# Fitting a nanobody to a Hyphomicrobiales transcriptional regulator

A phenylalanine in a loop near the N-terminus marked one side of the site on the target, a transcriptional regulator protein from Hyphomicrobiales. Beside it lay helices bearing both nonpolar and acidic side chains. All structures and outcomes here were computed, not measured.

Target sequence: MALETTRFDIQNYIKTHEDQTGYLDAVLEDGDPALIAAAIGDIARARGASQFAKDSGLSRETIYKVFRPGGNPTLDTIAKAVKVLGLRLSLAPASNSTKGPI

Starting nanobody: DVQLVESGGGLVQPGGSLRLSCAASGFIFRLAIMGWFRQAPGKEREFIGAILTFNGKTFYAVSEWGRFTISRDNSKNTLYLQMNSLRPEDTAVYYCAAARHVHGVGAEDFDYWGQGTLVTVSS

Predicted complex (target, then binder):
């Protein structure tokens, strides 16, 4: 099978649930909202956008619109999306040099 | 402050091997998408491949990259390129790069770049 020679498509490399949650966990360690939005979109496509929409209660249009580089999903939209992955939103105390929870 | 520093370049005879390293600092290495590029004199920069540091899965661009293997060591924040069966056409400056998102694989899609390390393959 020939790959597109100039194109990387992350969704083909996060096919398992474990990879998807690990990918999102790594992105959340950085905390950049643009990366978080994009990562959730990558996971949605890896799982199948129609199935992800069904499981999350979000429309496919919403998923494509907000979970992309530079997207700005609402908190409610994020909460619905991560619930599909068996995750919940949580907060931790900030510190001046805190690295992620790993 | 993000830093990527390549090393391991040099002169090697055809058929030889080299292992390039890229030491990374100033960001969370495990979340990165790390890539290798090369640029031969007078040519455009060419994508070699990338690795998802969190799980080690790799993506290789063009042609017959079976001679090149990308790996990483998360405990050392280091990216590697193993090059085997080197040919004169592999002569180039090799660049390490990092991206915060994974859409596209051209040079403009990677946010951070090293200075490069020269690999010369000649008799």
């Amino acid at each position: 099978m020939a790959l597109e020679t100039t194109r990387f498509d992350i969704q083909n490399y996060i096919k398992t649930h474990e990879d998807q949650t690990g990918y999102l966990d790594a992105v959340l360690e950085d905390g950049d909202p643009a990366l978080i939005a994009a990562a959730i979109g990558d996971i949605a496509r890896a799982r199948g956008a129609s199935q992800f929409a069904k499981d999350s209660g979000l429309s496919r249009e919403t998923i494509y619109k907000v979970f992309r580089p530079g997207g700005n999903p609402t908190l409610d939209t994020i909460a619905k999306a991560v619930k599909v992955l068996g995750l919940r939103l949580s907060l931790a105390p900030a510190s001046n040099s805190t690295k992620g929870p790993i | 402050d993000v830093q990527l520093v390549e090393s391991g370049g040099g002169l090697v005879q055809p058929g030889g091997s080299l292992r390039l390293s890229c030491a990374a600092s100033g960001f969370i290495f495990r979340l990165a998408i790390m890539g290798w590029f090369r640029q031969a004199p007078g040519k455009e920069r060419e994508f070699i491949g990338a690795i998802l540091t969190f799980n080690g899965k790799t993506f290789y661009a063009v042609s017959e990259w079976g001679r090149f293997t990308i790996s990483r060591d998360n405990s050392k924040n280091t990216l590697y390129l193993q090059m085997n069966s080197l040919r004169p056409e592999d002569t180039a400056v090799y660049y390490c790069a990092a991206a915060r998102h994974v859409h596209g694989v051209g040079a403009e899609d990677f946010d951070y770049w090293g200075q490069g390390t020269l690999v010369t393959v000649s008799s």

Numbering runs sequentially along each chain, without an antibody scheme. Residues belong to the binder unless marked as the target's. Each mutant was made from, and compared with, the working design, the best so far.

## The loops facing the acidic helices

Given arginine 30 to glutamate and phenylalanine 54 to serine, binding was expected to diminish. In CDR1, Arg30 had formed salt bridges with target Asp25 and Glu29, while Phe54 in CDR2 had rested against target Ile14, Gly22 and Tyr23. The mutant could not be placed reliably, but charge repulsion and lost aromatic packing were plausible causes.

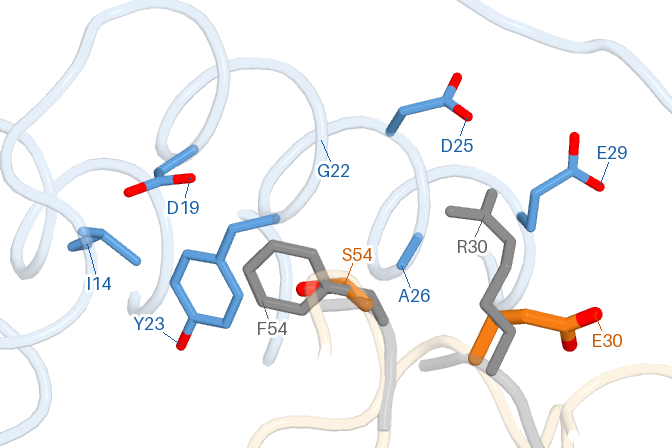
Phenylalanine 54 to serine and arginine 30 to glutamate, with old side chains gray, new ones orange, and target residues including Tyr23, Asp25 and Glu29 blue. Each close-up shows one of several predicted models, with close polar atoms joined by dashes; the description keeps to bonds found in a majority of the models.

With valine 102 to threonine and histidine 103 to arginine in CDR3, the predicted interaction benefited. Arg103 turned a hydrogen bond with target Asp42 into a salt bridge, despite the like charge of target Arg45 nearby, while Thr102 gave up packing on target Ile10. As the pose shifted, Arg100 paired with target Asp30 and His101 hydrogen-bonded to target Asp42, suggesting a better match to these acids. Both substitutions were kept.

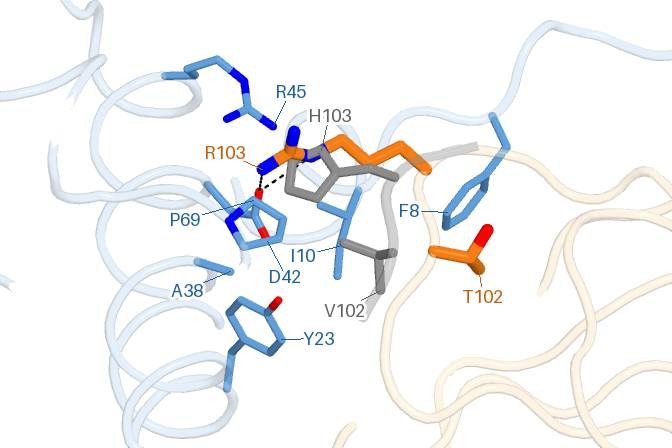
Histidine 103 to arginine and valine 102 to threonine, with target Ile10, Asp42 and Arg45.

The mutant combining arginine 30 to lysine, leucine 52 to valine, phenylalanine 59 to leucine and glycine 104 to isoleucine looked like a worse binder in the prediction. Its pose was uncertain. Leu52 and Phe59 had covered target Ile10 and Tyr13, which smaller side chains may have struggled to reach.

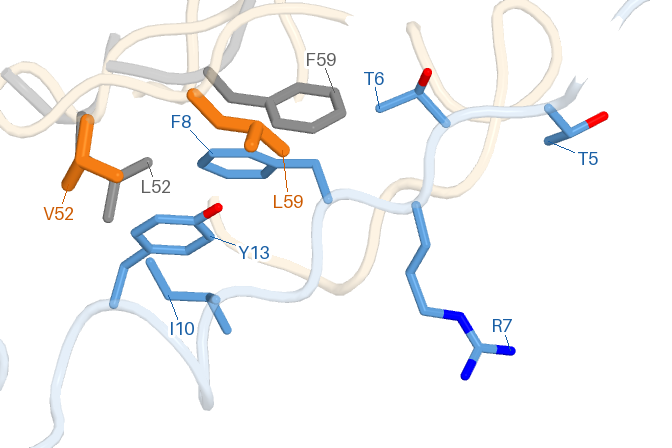
Phenylalanine 59 to leucine and leucine 52 to valine, with target Phe8, Ile10 and Tyr13.

Carrying isoleucine 28 to histidine, leucine 31 to isoleucine, phenylalanine 54 to leucine and arginine 103 to tryptophan, the nanobody was predicted to bind worse. Tryptophan could not reproduce the salt bridge to target Asp42, although without a dependable structure no single substitution could be blamed.

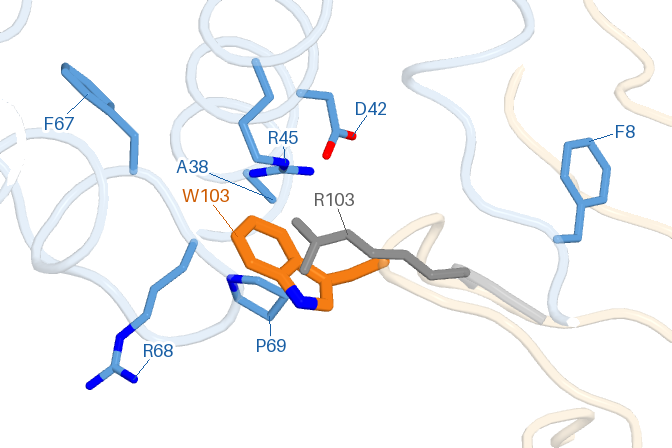
Arginine 103 to tryptophan, with target Asp42, Arg45 and Pro69.

Under histidine 101 to tyrosine alone, computed binding was impaired. His101 had lain against target Ala38 and hydrogen-bonded to target Asp42. No clear pose emerged, but the longer tyrosine perhaps did not fit that space.

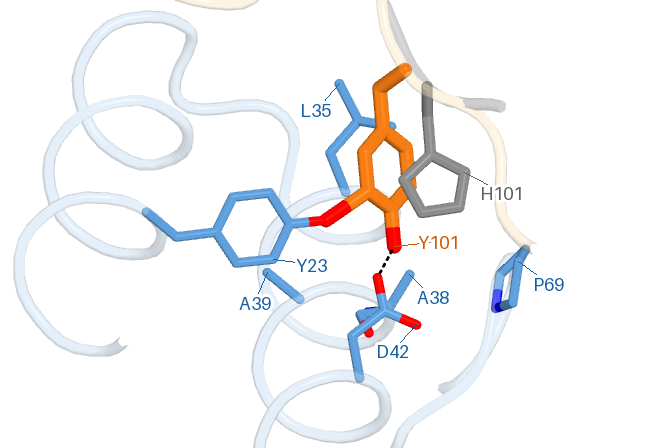
Histidine 101 to tyrosine, with target Leu35, Ala38 and Asp42.

Leucine 31 to valine, phenylalanine 54 to valine, arginine 100 to glycine and glycine 104 to asparagine were tried together, and modelled binding dropped sharply. The placement was unreliable. The valines offered less surface to target Val27 and Tyr23, and glycine could not pair with target Asp30, so packing and charge pairing probably both suffered.

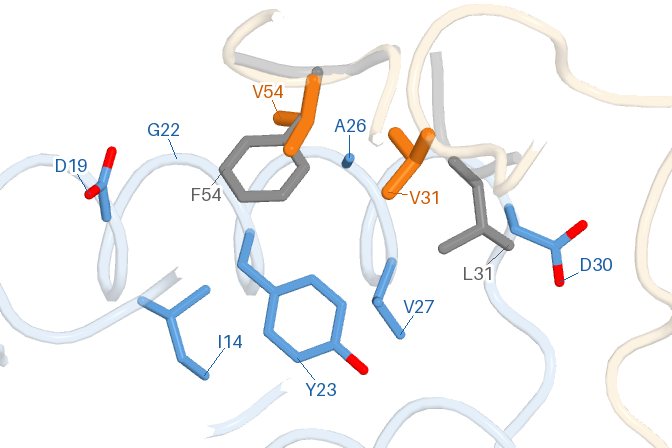
Phenylalanine 54 to valine and leucine 31 to valine, laid onto the earlier pose, with target Tyr23, Val27 and Asp30.

## CDR1, CDR3 and the edges of the site

Given alanine 32 to leucine and valine 105 to aspartate, binding was expected to improve. Val105 had simply packed against target Phe8, whereas Asp105 also hydrogen-bonded to that residue's backbone and touched target Arg7. Loops often leave backbone groups free for such polar partners. Position 32 made no lasting contact before or after, and both substitutions entered the working design.

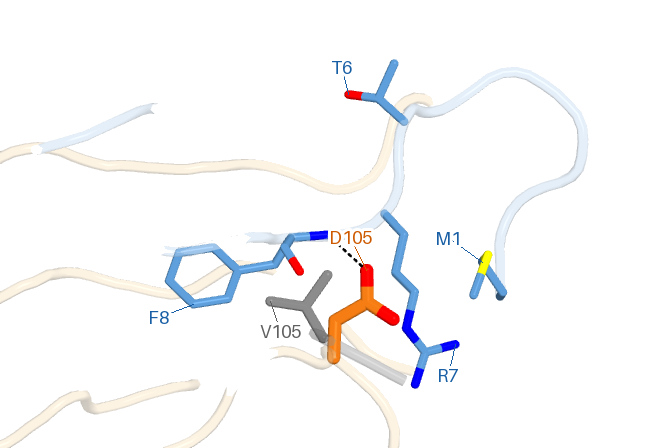
Valine 105 to aspartate, with target Thr6, Arg7 and Phe8.

With leucine 31 to isoleucine and arginine 103 to leucine, the predicted interaction was essentially unaffected. Ile31 exchanged target Val27 for target Ala26, and Leu103 only grazed the surface. The lost salt bridge to target Asp42 thus seemed dispensable, or was offset by other contacts. Neither substitution was kept.

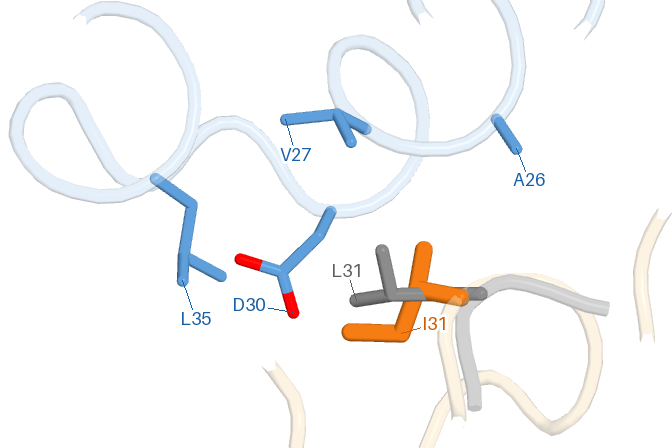
Leucine 31 to isoleucine, with target Ala26, Val27 and Asp30.

The mutant with isoleucine 28 to serine, arginine 30 to valine, phenylalanine 59 to threonine and histidine 101 to asparagine looked like a weaker binder when modelled. In a shifted pose, the new polar side chains all found hydrogen bonds. These apparently did not repay the loss of Arg30's salt bridges, Phe59's packing on target Phe8 and Arg100's pairing with target Asp32.

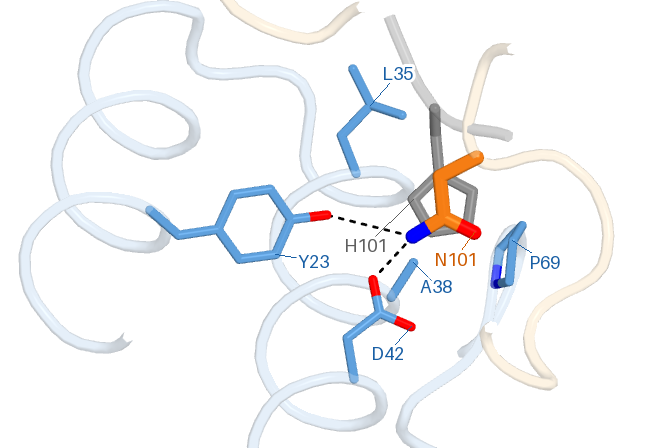
Histidine 101 to asparagine, with target Tyr23, Ala38 and Asp42.

Carrying phenylalanine 29 to serine, the nanobody was predicted to bind better. Phe29 had made no stable contact and Ser29 only brushed the target, so the benefit was probably indirect. The pose moved: Arg30 now paired with target Asp30, Leu32 reached target Tyr23, and Ile28 left target Glu29 and Asp30. The serine was carried forward.

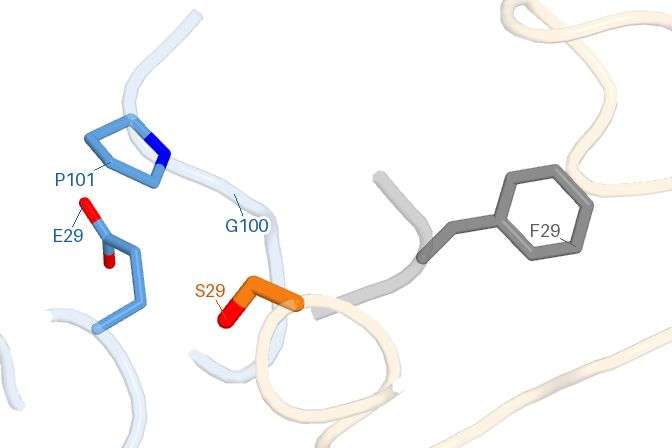
Phenylalanine 29 to serine, with the old binder laid onto the new pose beside target Glu29, Gly100 and Pro101.

Under arginine 30 to histidine and aspartate 109 to glutamine, computed binding was impaired. His30 still touched target Asp30, but this mostly neutral side chain formed no salt bridge. Because position 109 made no steady contact either way, the missing charge pair was the likelier cause.

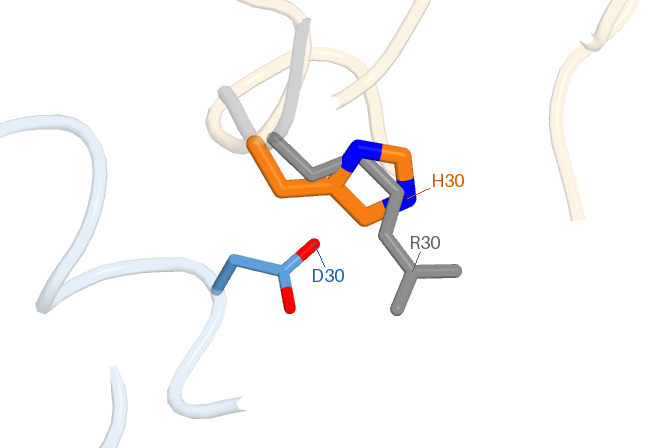
Arginine 30 to histidine, with target Asp30.

Arginine 30 to serine was tried with arginine 103 to leucine, and modelled binding dropped. The salt bridge from position 30 to target Asp30 again disappeared, and Leu103 scarcely reached target Pro69, where arginine had packed. Leu103 had been tolerated in an earlier pose, which pointed tentatively to Ser30.

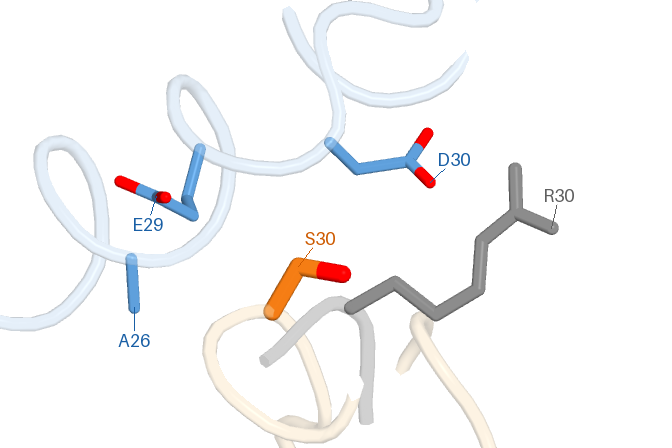
Arginine 30 to serine, with target Ala26, Glu29 and Asp30.

## The N-terminal loop and the aromatic patch

Given histidine 101 to asparagine, aspartate 105 to valine, alanine 107 to proline and aspartate 109 to asparagine, binding was expected to improve. The restored Val105 traded a salt bridge with target Arg7 and the backbone hydrogen bond for packing on target Thr5, while staying against target Phe8. The other substituted positions made little or no contact.

The pose shifted, bringing framework Phe47 onto target Thr5, Phe59 onto target Leu3, and Tyr60 into a backbone hydrogen bond with target Met1. This wider hold on the N-terminus may have explained the gain. All four substitutions were kept.

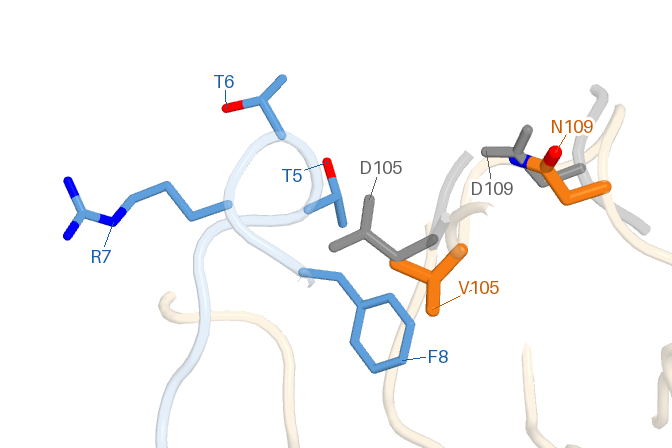
Aspartate 105 to valine and aspartate 109 to asparagine, with target Thr5, Arg7 and Phe8.

With phenylalanine 27 to tyrosine, phenylalanine 59 to serine, threonine 102 to tryptophan and valine 105 to tyrosine, the predicted interaction suffered greatly. Thr102 had by now been hydrogen-bonding to target Tyr23, whereas Trp102 bonded to the backbone of target Phe8. Ser59 lost target Leu3, and Tyr60 lost target Met1. The bulky CDR3 rings may have pushed the binder into its altered pose.

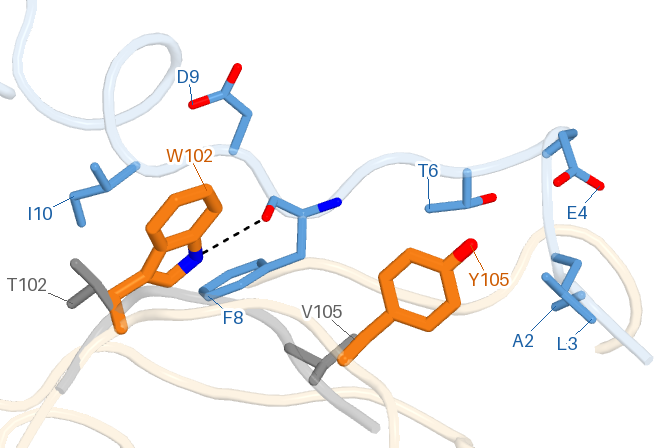
Threonine 102 to tryptophan and valine 105 to tyrosine, with target Thr6, Phe8, Asp9 and Ile10.

The mutant pairing phenylalanine 27 to glutamine with threonine 102 to isoleucine looked like a far worse binder in the prediction. Phe27 had only skimmed the target. Ile102 kept contact with target Ile10 but had no hydroxyl for target Tyr23, suggesting that this bond mattered, although Gln27 might also have disturbed CDR1.

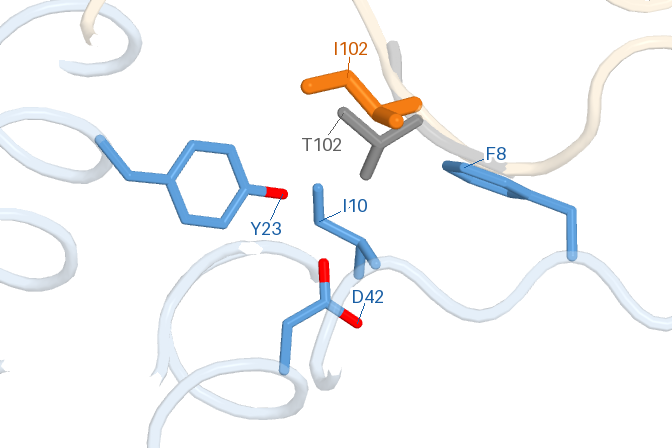
Threonine 102 to isoleucine, with target Phe8, Ile10 and Tyr23.

Carrying isoleucine 28 to threonine, leucine 52 to asparagine, threonine 102 to valine and arginine 103 to phenylalanine, the nanobody was predicted to bind far worse. No trustworthy pose resulted. Valine matched threonine's shape without its hydroxyl, and polar Asn52 probably suited target Ile10 and Tyr13 less well than leucine had.

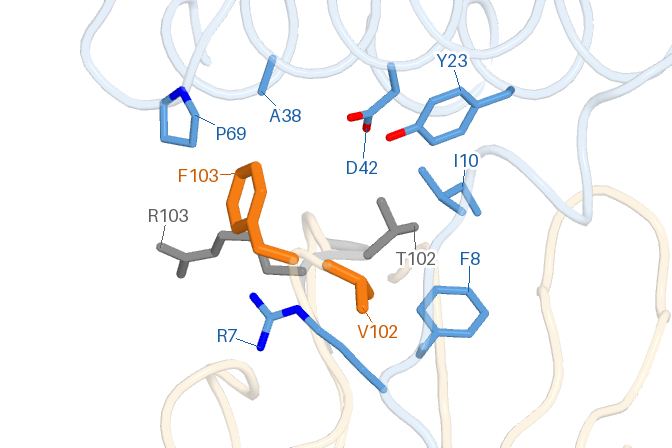
Threonine 102 to valine and arginine 103 to phenylalanine, with target Ile10, Tyr23 and Pro69.

Under asparagine 101 to valine and valine 105 to phenylalanine, computed binding was severely impaired. Val101 gained packing on target Leu35, and Phe105 retained target Thr5 and Phe8. However, Ile33, Phe59 and Tyr60 lost their respective contacts with target Phe8, Leu3 and Met1, perhaps because the larger ring displaced the N-terminal loop.

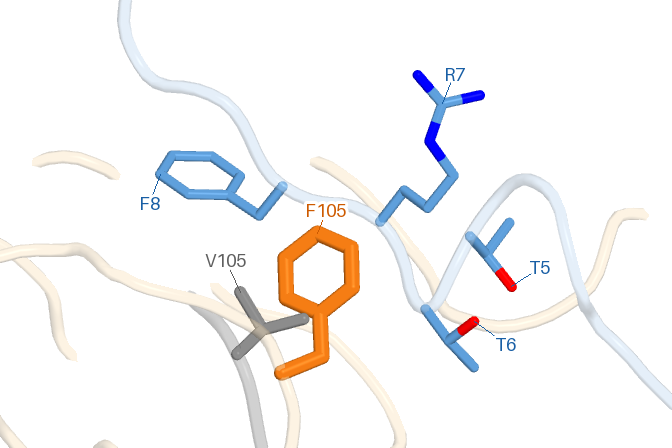
Valine 105 to phenylalanine, with target Thr5, Arg7 and Phe8.

Phenylalanine 27 to tyrosine, phenylalanine 54 to arginine, threonine 102 to valine and glycine 104 to leucine were tried together, and modelled binding fell steeply. The binder adopted a different pose, with Arg54 paired to target Asp30, away from the patch around target Ile10, Ile14 and Tyr23. Val102 also left that patch. The new salt bridge seemed a poor exchange for the lost packing.

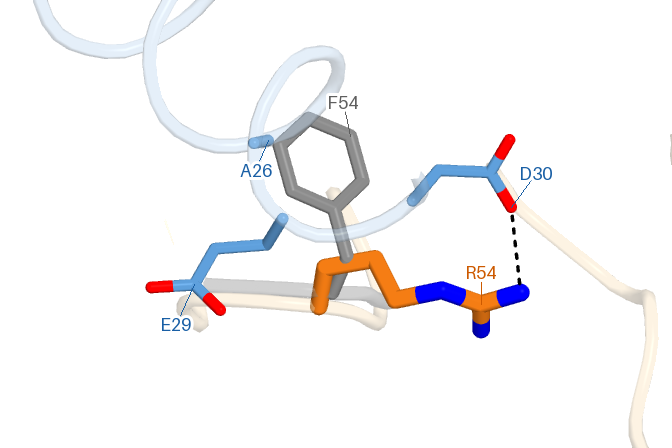
Phenylalanine 54 to arginine, with the old binder laid onto the new pose beside target Ala26, Glu29 and Asp30.

## The whole interface

The best design carried Ser29, Leu32, Asn101, Thr102, Arg103, Pro107 and Asn109, with position 105 back at valine. Its interface was confidently modelled, and it was predicted to bind far better than the starting nanobody.

Final sequence: DVQLVESGGGLVQPGGSLRLSCAASGFISRLLIMGWFRQAPGKEREFIGAILTFNGKTFYAVSEWGRFTISRDNSKNTLYLQMNSLRPEDTAVYYCAAARNTRGVGPENFDYWGQGTLVTVSS

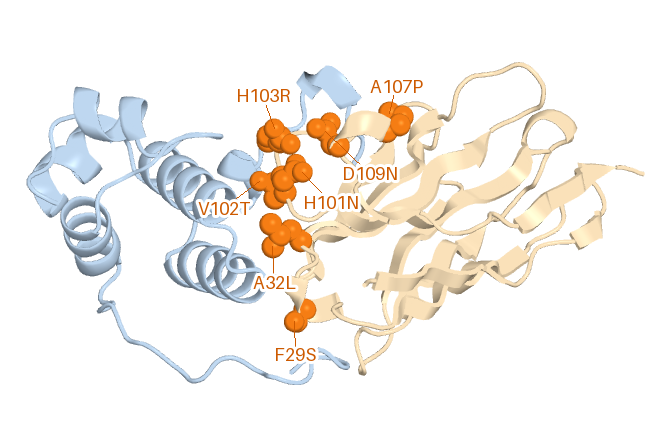
The final complex, with the target pale blue, the binder pale orange and side chains that differ from the start as orange spheres.

The predictions favored a nonpolar core, with Ile33, Leu52, Phe54 and Phe59 covering target Phe8, Ile10, Tyr13, Ile14 and Tyr23, and a small hydroxyl-bearing residue at 102 bonding to target Tyr23. Around this core they favored positive charge, with Arg30 and Arg100 meeting target Asp30, Arg100 also meeting target Asp32, and the unvaried Lys57 meeting target Asp19. Serine was preferred to phenylalanine at 29, and a compact Val105 accompanied framework contacts from Phe47, Tyr60 and Val62 to the target's N-terminus.

They disfavored mutants that replaced Arg30 or Thr102, shrank the core side chains or made them polar, or put large aromatic rings at 101, 102, 103 or 105. Most substitutions came in groups, so only the preference for Ser29 and the penalty for Tyr101 were seen in isolation.